Fitting a minibinder to ribosomal silencing factor RsfS

A surface that mixes oily and charged groups poses an awkward chemical problem. A binder has to cover the oily side chains without stranding the charges, which give up water only at a cost. The site considered here, on ribosomal silencing factor RsfS from a Bacillota bacterium, spreads such a mixture across strands, helices and loops.

The target sequence is: MFMLKAVKLAGEAAEEKKAADIKILDISSRSSFTDYFILATGLNKIHTRAVADFVEETLAGQGVLPFSKGGYQEGEWILLDYLDFVVHIFTPEARDYYQLERLWHQD

The starting design, a helical minibinder of 89 residues, is: GEEEEEEELEIVEMMRILIAGLAEGYAKKIKKAKSKEERKKYMRIFEKRARFFEFVLEEPLKEEESEEVKEKLKEIAKEIKRKISLMMQ

Predicted starting complex, target first:
């Protein structure tokens, strides 16, 4: 599966599981190992885990597995690391506190 | 207020937990890697992940953060630097 298809599928899975404020950030300006961040917000810690589960299950159905995961048990900021792209799933409080997308709009 | 500060401290502490988990996960994958090239690749990717988090912590997040929150952010940034150094050895 091509990486961009996996990125779009991850975003669609998050949307299907009712995540909010979904953004796909293209960070490929560096010829590095990672080209995209996918940001999504769940309602609370329970919902963030459910979104992460569904994203992971959906991508696994296409043979795409994460290299590493973080934050799942705590649920406030869950990271699914696919090497070529990273999925970030936040509670609203964590999303608002960190505002990761601001780091790309500071020209 | 005190409620906002407690929530911010919890959110900031989750960064420490996230970074620790990431470092552990990468260390395990590096240990099982089948070649020097693969190990170096994973080490470099971990470094990029960790420096992104360090960058997030170093950018102004809120102007009115308490001294306790600021100190915790500094502690986490130092931990990130240590984990990068250890991983890149």
């Amino acid at each position: 599966m091509f990486m961009l298809k996996a990125v779009k599928l991850a975003g669609e899975a998050a949307e299907e599981k009712k995540a909010a404020d979904i953004k796909i950030l293209d960070i490929s300006s560096r010829s590095s190992f990672t080209d995209y961040f996918i940001l999504a917000t769940g309602l609370n810690k329970i919902h963030t885990r459910a979104v992460a589960d569904f994203v992971e299950e959906t991508l696994a159905g296409q043979g795409v597995l994460p290299f590493s995961k973080g934050g799942y048990q705590e649920g406030e900021w869950i990271l699914l690391d696919y090497l070529d792209f990273v999925v970030h799933i936040f509670t609203p409080e964590a999303r608002d506190y960190y505002q990761l997308e601001r780091l790309w709009h500071q020209d | 207020g005190e409620e906002e500060e407690e929530e911010e401290l919890e959110i900031v502490e989750m960064m420490r937990i996230l970074i620790a988990g990431l470092a552990e996960g990468y260390a395990k994958k590096i240990k099982k890697a089948k070649s020097k090239e693969e190990r170096k690749k994973y080490m470099r990717i971990f470094e990029k992940r960790a420096r992104f988090f360090e960058f997030v912590l170093e950018e102004p997040l809120k102007e009115e953060e308490s001294e306790e929150v600021k100190e915790k952010l500094k502690e986490i940034a130092k931990e990130i630097k240590r984990k990068i150094s250890l991983m890149m050895q």

All structures and outcomes here are computed predictions, and none has been checked in the laboratory. A script chooses the replacements, always in the binder. Each candidate is built from, and compared with, the best design so far, called the template.

What happens with asparagine in place of Tyr26 in the first helix and leucine in place of Phe55 in the second?

Result: The candidate is far inferior by the score. In the template, Tyr26 lies against the target's Phe67 and Ser68 and hydrogen-bonds to its Asp81, while Phe55 covers the target's Leu103. Asparagine probably lacks the reach to do the tyrosine's job, but the candidate cannot be placed reliably, and either replacement could be responsible.

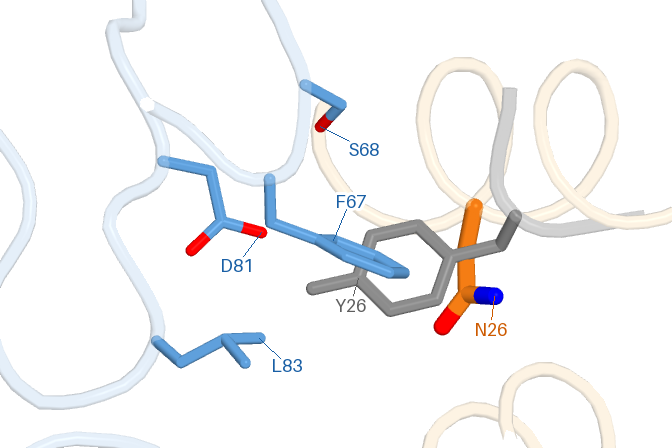
Asparagine in place of Tyr26 near the target's Phe67, Ser68, Asp81 and Leu83, with the old side chain gray, the new one orange and target residues blue. In every panel, a dashed line is a polar contact in that particular model; the discussion ignores those that don't recur across predictions.

How does valine in place of Met15, in the first helix, fare?

Result: It is predicted to diminish binding. Valine still touches the target's Trp77 and Tyr98, but the binder's nearby Ile11 and Val12 lose hold of the target's Glu93 and Tyr97, respectively. A side chain branched close to the backbone may fit these rings less well than flexible methionine.

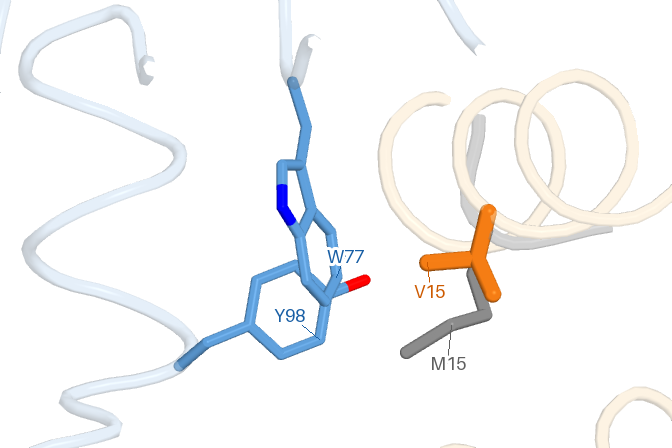
Valine in place of Met15, with the target's Trp77 and Tyr98.

What about arginine in place of Glu59, in the second helix?

Result: This candidate is superior by the score and becomes the template. Both side chains merely graze the target's Leu103, so the contacts do not explain the gain. One possibility is that a positive charge better suits a target rich in acidic residues.

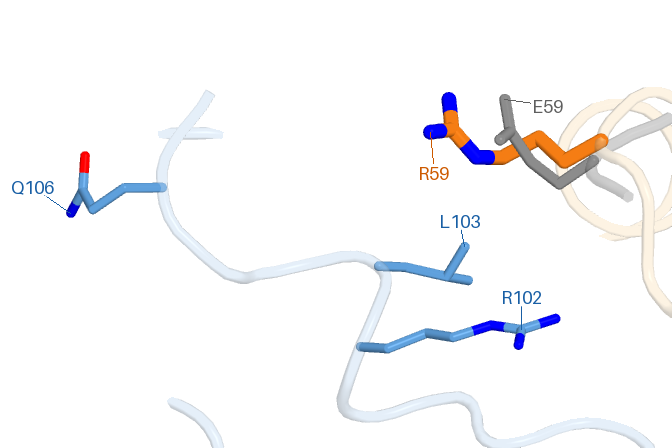
Arginine in place of Glu59, with the target's Arg102, Leu103 and Gln106.

What comes of histidine in place of Lys29, tryptophan in place of Tyr42 and phenylalanine in place of Arg59?

Result: Predicted binding diminishes. In the first helix, His29 keeps lysine's contact with the target's Phe67 and adds a hydrogen bond to its backbone. Trp42, in the second, keeps that same partner and also reaches the target's Leu83. Phe59 finds no lasting partner. Giving up the arginine may outweigh the added contacts, though the effects cannot be separated.

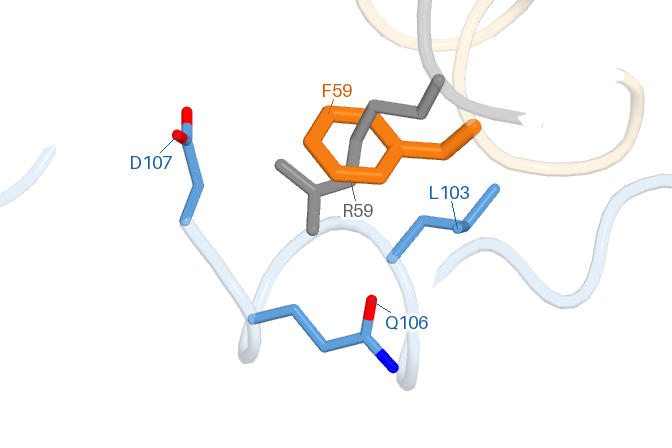
Phenylalanine in place of Arg59, with the target's Leu103, Gln106 and Asp107.

How does the first helix respond to phenylalanine in place of Ile11 and valine in place of Leu18?

Result: The score is essentially unchanged, so the template stays. Phe11 meets the same helical patch as isoleucine, the target's Glu93, Ala94, Tyr97 and Tyr98. Val18 stays on the target's Trp77 while trading its Gly70 for its Leu79. Both positions remain hydrophobic, which may be why the pair is tolerated.

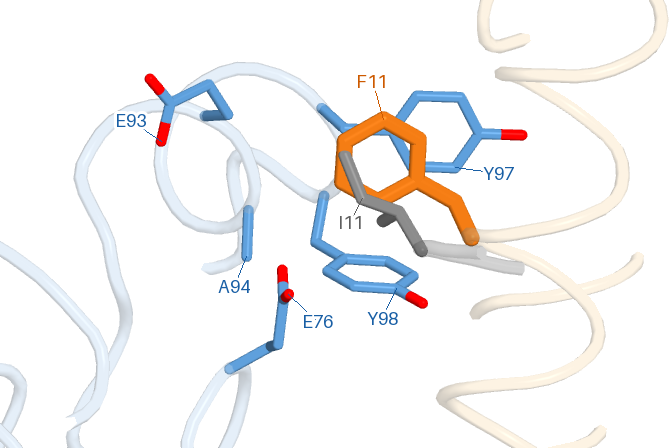
Phenylalanine in place of Ile11, with the target's Glu93, Ala94, Tyr97 and Tyr98.

What follows from isoleucine in place of Tyr26, asparagine in place of Arg49 and glutamine in place of Phe52?

Result: The combination is predicted to diminish binding sharply, and no dependable bound structure emerges. In the template, Tyr26 hydrogen-bonds to the target's Asp81 and Arg49 forms a salt bridge with it. Phe52, in the second helix, nestles among the target's Phe33, Phe37, Leu100, Leu103 and Trp104. Removing the aspartate's partners while offering that oily pocket a polar amide is plausibly too much at once.

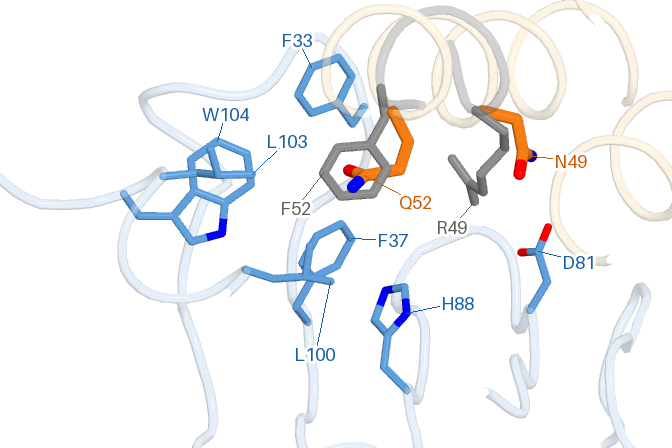
Glutamine in place of Phe52 and asparagine in place of Arg49, overlaid on the template's pose with the target's Phe37, Asp81, Leu100 and Trp104.

What do histidine in place of Ile11 and arginine in place of Lys29 bring?

Result: The pair is inferior by the score. Compared with lysine, Arg29 adds hydrogen bonds to the target's backbone at Pro66 and Phe67. His11 keeps the target's Tyr97 and a backbone hydrogen bond to its Tyr98, but loses the rest of isoleucine's packing. Since phenylalanine was tolerated here, polarity seems a likelier problem than the ring.

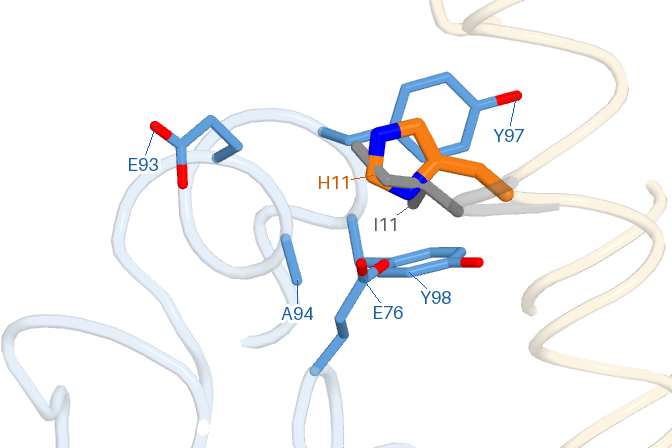
Histidine in place of Ile11, with the target's Glu93, Ala94, Tyr97 and Tyr98.

And tyrosine in place of Lys48, in the second helix?

Result: By the score, it is far inferior. Lysine only skims the target's loop at Ser32 and Phe33, whereas tyrosine rests on Ser31 and Phe33 and hydrogen-bonds to the backbone of Arg30. These contacts do not account for the loss, a reminder that touching more of a target need not improve a design.

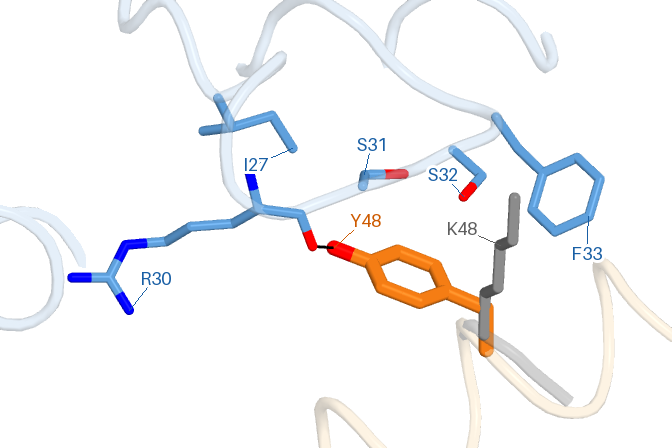
Tyrosine in place of Lys48, with the target's Arg30, Ser31, Ser32 and Phe33.

What is the effect of arginine in place of Glu10, methionine in place of Phe52 and leucine in place of Pro60?

Result: Together they are predicted to boost binding, and all three enter the template. In the first helix, Arg10 turns a like-charge encounter with the target's Glu76 into a salt bridge. In the second, Leu60 reaches the target's Tyr97 and Tyr98, where proline had no stable contact. Met52 touches less than phenylalanine did, keeping the target's Phe37 and Leu103. The charge pairing and the added cover for the tyrosines both look helpful, but neither is tested alone.

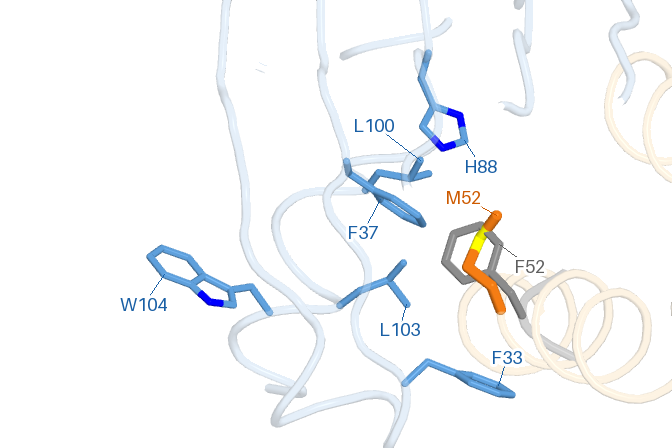
Methionine in place of Phe52, with the target's Phe37, Leu100, Leu103 and Trp104.

What about lysine in place of Arg10 with leucine in place of Lys48?

Result: Predicted binding holds about level, and neither is kept. Lys10 preserves the salt bridge to the target's Glu76, though it also sits near the target's positive Lys45. Leu48 adds the target's Ser31 to lysine's contact with Phe33. Either positive side chain appears to serve at position 10.

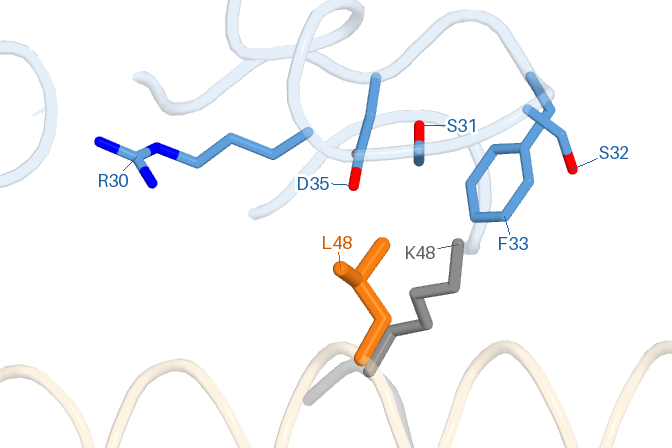
Leucine in place of Lys48, with the target's Ser31, Phe33 and Asp35.

How do leucine in place of Tyr26, tyrosine in place of Arg59 and valine in place of Leu60 perform?

Result: The candidate is inferior by the score. Leu26 retains the target's Phe67 but cannot hydrogen-bond to its Asp81. In this template Arg59 lies along the target's Arg102 and bonds to the backbone of its Tyr98, and Tyr59 does neither. Val60 leaves the target's Tyr97 and Tyr98 and only brushes its Leu103. The binder shifts, perhaps because several anchors loosen together.

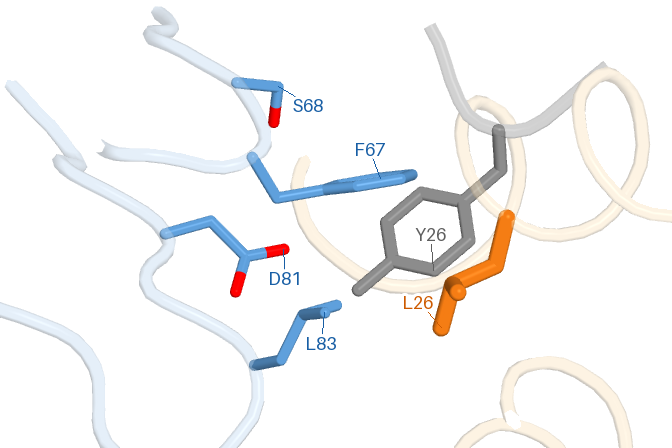
Leucine in place of Tyr26, with the target's Phe67, Ser68, Asp81 and Leu83.

What changes with threonine in place of Glu7 and histidine in place of Lys48?

Result: The score hardly moves, and the template stands. Thr7, early in the first helix, sheds both a like-charge encounter and a contact with the target's Glu93. His48 stays on the target's Phe33 and hydrogen-bonds to its Ser31. Position 48 thus seems to accept several chemistries, although not the bulkier tyrosine.

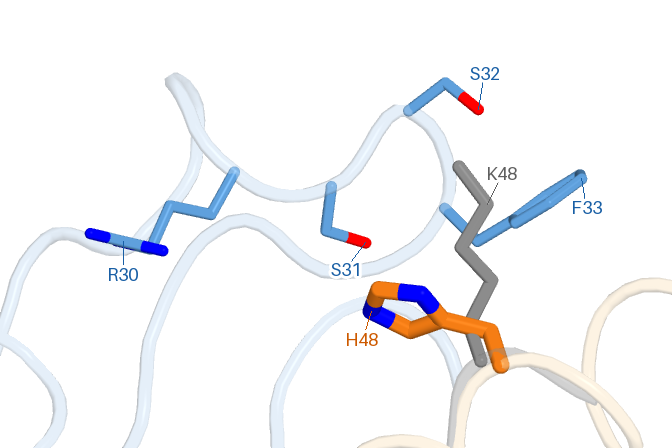
Histidine in place of Lys48, with the target's Ser31, Ser32 and Phe33.

What if the first helix carries phenylalanine in place of Met14, histidine in place of Ile17 and lysine in place of Leu22?

Result: A large drop in binding is predicted, with no trustworthy placement on the target. The template's Met14 lies across the target's Glu74, Glu76 and Trp77, Ile17 meets its Glu74, and Leu22 sits on its Leu79. Crowding by the new rings, or a charge pressed against that leucine, could each be to blame.

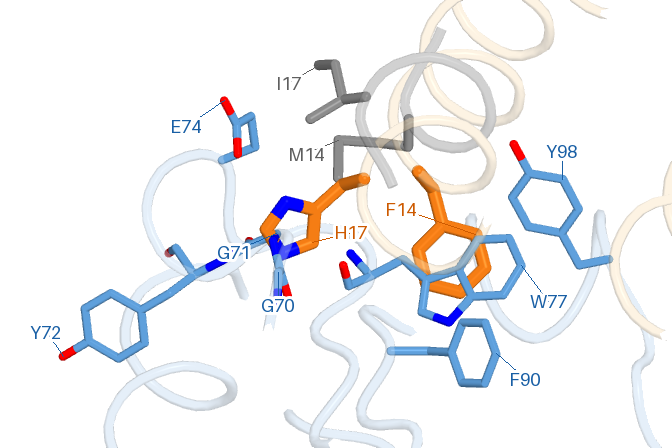
Phenylalanine in place of Met14 and histidine in place of Ile17, overlaid on the template's pose with the target's Gly70, Glu74 and Trp77.

Does alanine in place of Glu71, in the third helix, make a difference?

Result: The two designs are about equal by the score, so the glutamate stays. Neither side chain makes sustained contact with the target, which probably explains the indifference.

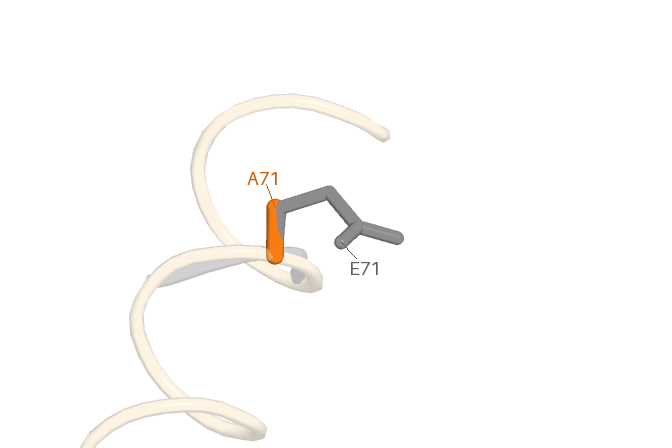
Alanine in place of Glu71, with no target residue near enough to draw.

What happens with histidine in place of Lys29 and leucine in place of Val56?

Result: This pair is superior by the score and is carried forward. His29 again adds a hydrogen bond to the backbone of the target's Phe67. In the second helix, Val56 touched the target's Leu103, whereas the longer leucine reaches its Trp77 and Tyr98. The binder's Met52 also leaves Leu103 and gains the target's Trp77, Leu100 and Trp104. Better filling of this aromatic region is a plausible cause, though histidine's share is unknown.

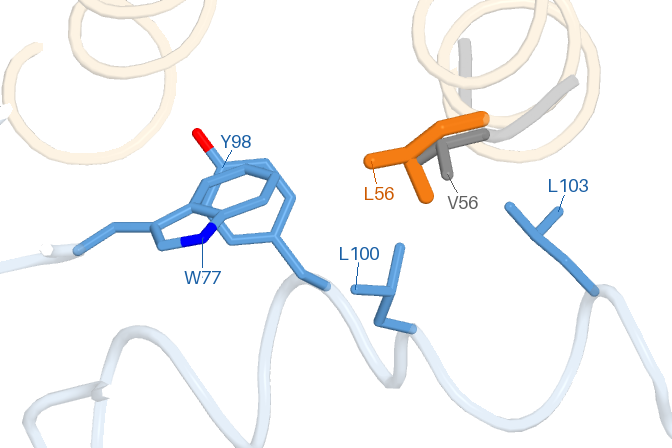
Leucine in place of Val56, with the target's Trp77, Tyr98, Leu100 and Leu103.

How does phenylalanine in place of Arg59 fare alongside isoleucine in place of Leu73?

Result: These replacements are predicted to diminish binding. Arg59 now hydrogen-bonds to the target's backbone at Tyr98 and Gln99, while phenylalanine can only lean on the target's Arg102 and Leu103. Position 73, in the third helix, scarcely reaches the target's Tyr97 either way, so the lost arginine is the stronger suspect.

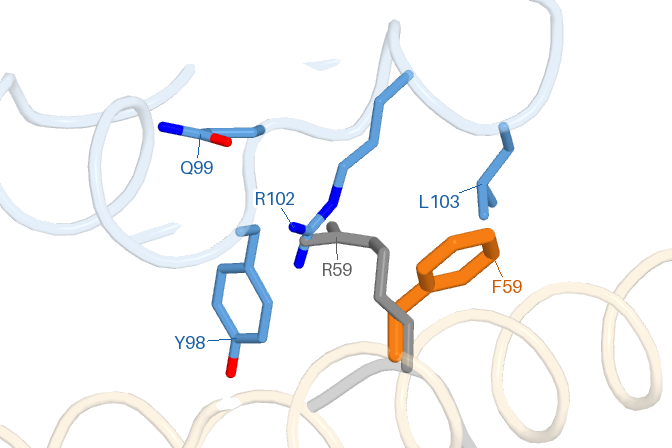
Phenylalanine in place of Arg59, with the target's Tyr98, Gln99, Arg102 and Leu103.

And phenylalanine in place of Arg59 together with isoleucine in place of Met15?

Result: This candidate is much inferior by the score. Phe59 again forfeits the backbone hydrogen bonds, touching only the target's Leu103. Ile15 keeps methionine's contact with the target's Tyr98, but the binder's Lys48 loses a salt bridge to the target's Asp35. The steeper fall suggests that isoleucine, branched like valine, adds a cost of its own.

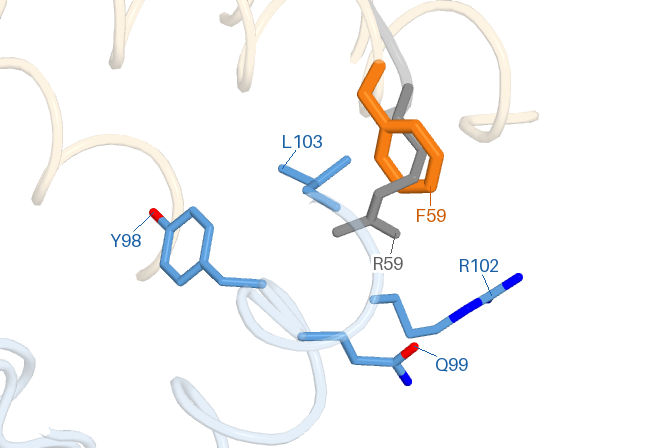
Phenylalanine in place of Arg59 in the candidate carrying Ile15, with the target's Tyr98, Gln99, Arg102 and Leu103.

What comes of arginine in place of Glu8, tryptophan in place of Tyr42 and leucine in place of Phe53?

Result: Predicted binding diminishes greatly. Arg8 in the first helix still meets the target's Tyr97, and Leu53 in the second still meets its Trp77. Trp42 adds the target's Leu83 to Phe67, while the binder's Tyr26 loses that leucine and Lys48 loses its salt bridge. Tryptophan may crowd its neighbor, but the contacts leave so large a loss mostly unexplained.

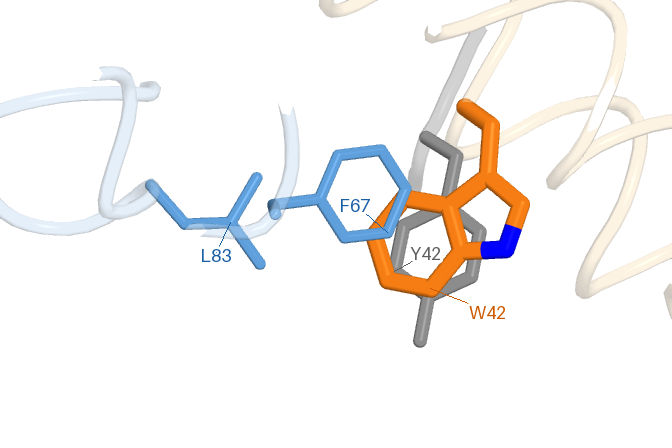
Tryptophan in place of Tyr42, with the target's Phe67 and Leu83.

The best design overall is the template carrying Arg10, His29, Met52, Leu56, Arg59 and Leu60. It is far superior to the start by the score, and its interface is predicted with confidence.

Its sequence is: GEEEEEEELRIVEMMRILIAGLAEGYAKHIKKAKSKEERKKYMRIFEKRARMFEFLLERLLKEEESEEVKEKLKEIAKEIKRKISLMMQ

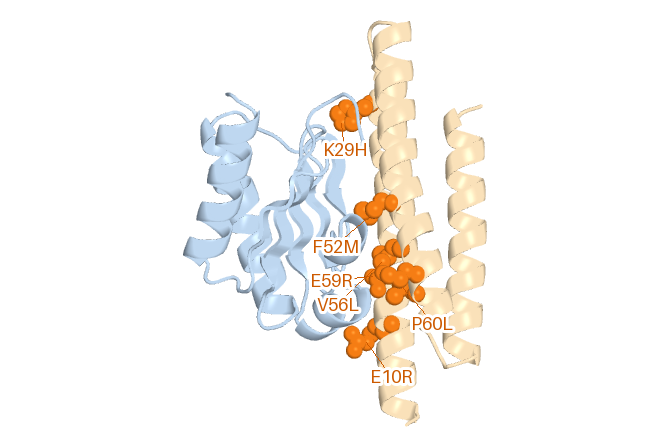
The whole final complex, with the target pale blue, the binder pale orange and side chains that differ from the start as orange spheres.

For this target, the predictions favor hydrophobic cover for Trp77, Leu79, Tyr97, Tyr98 and the pocket around Phe37, Leu100 and Trp104. The binder supplies it with Ile11, Met14, Met15, Leu18 and Leu22 from its first helix and Met52, Phe53, Leu56 and Leu60 from its second. Around that core, they favor well-matched polar groups on the binder: Tyr26 and Arg49 for the target's Asp81, a positive residue at position 10 for its Glu76, and His29 and Arg59 for its exposed backbone.

They weigh against valine or isoleucine at binder position 15 and tyrosine at 48. On the weaker evidence of combined replacements, they also discourage giving up Tyr26, putting an aromatic ring at 59 or tryptophan at 42, and bringing polar side chains into positions 11, 22 or 52.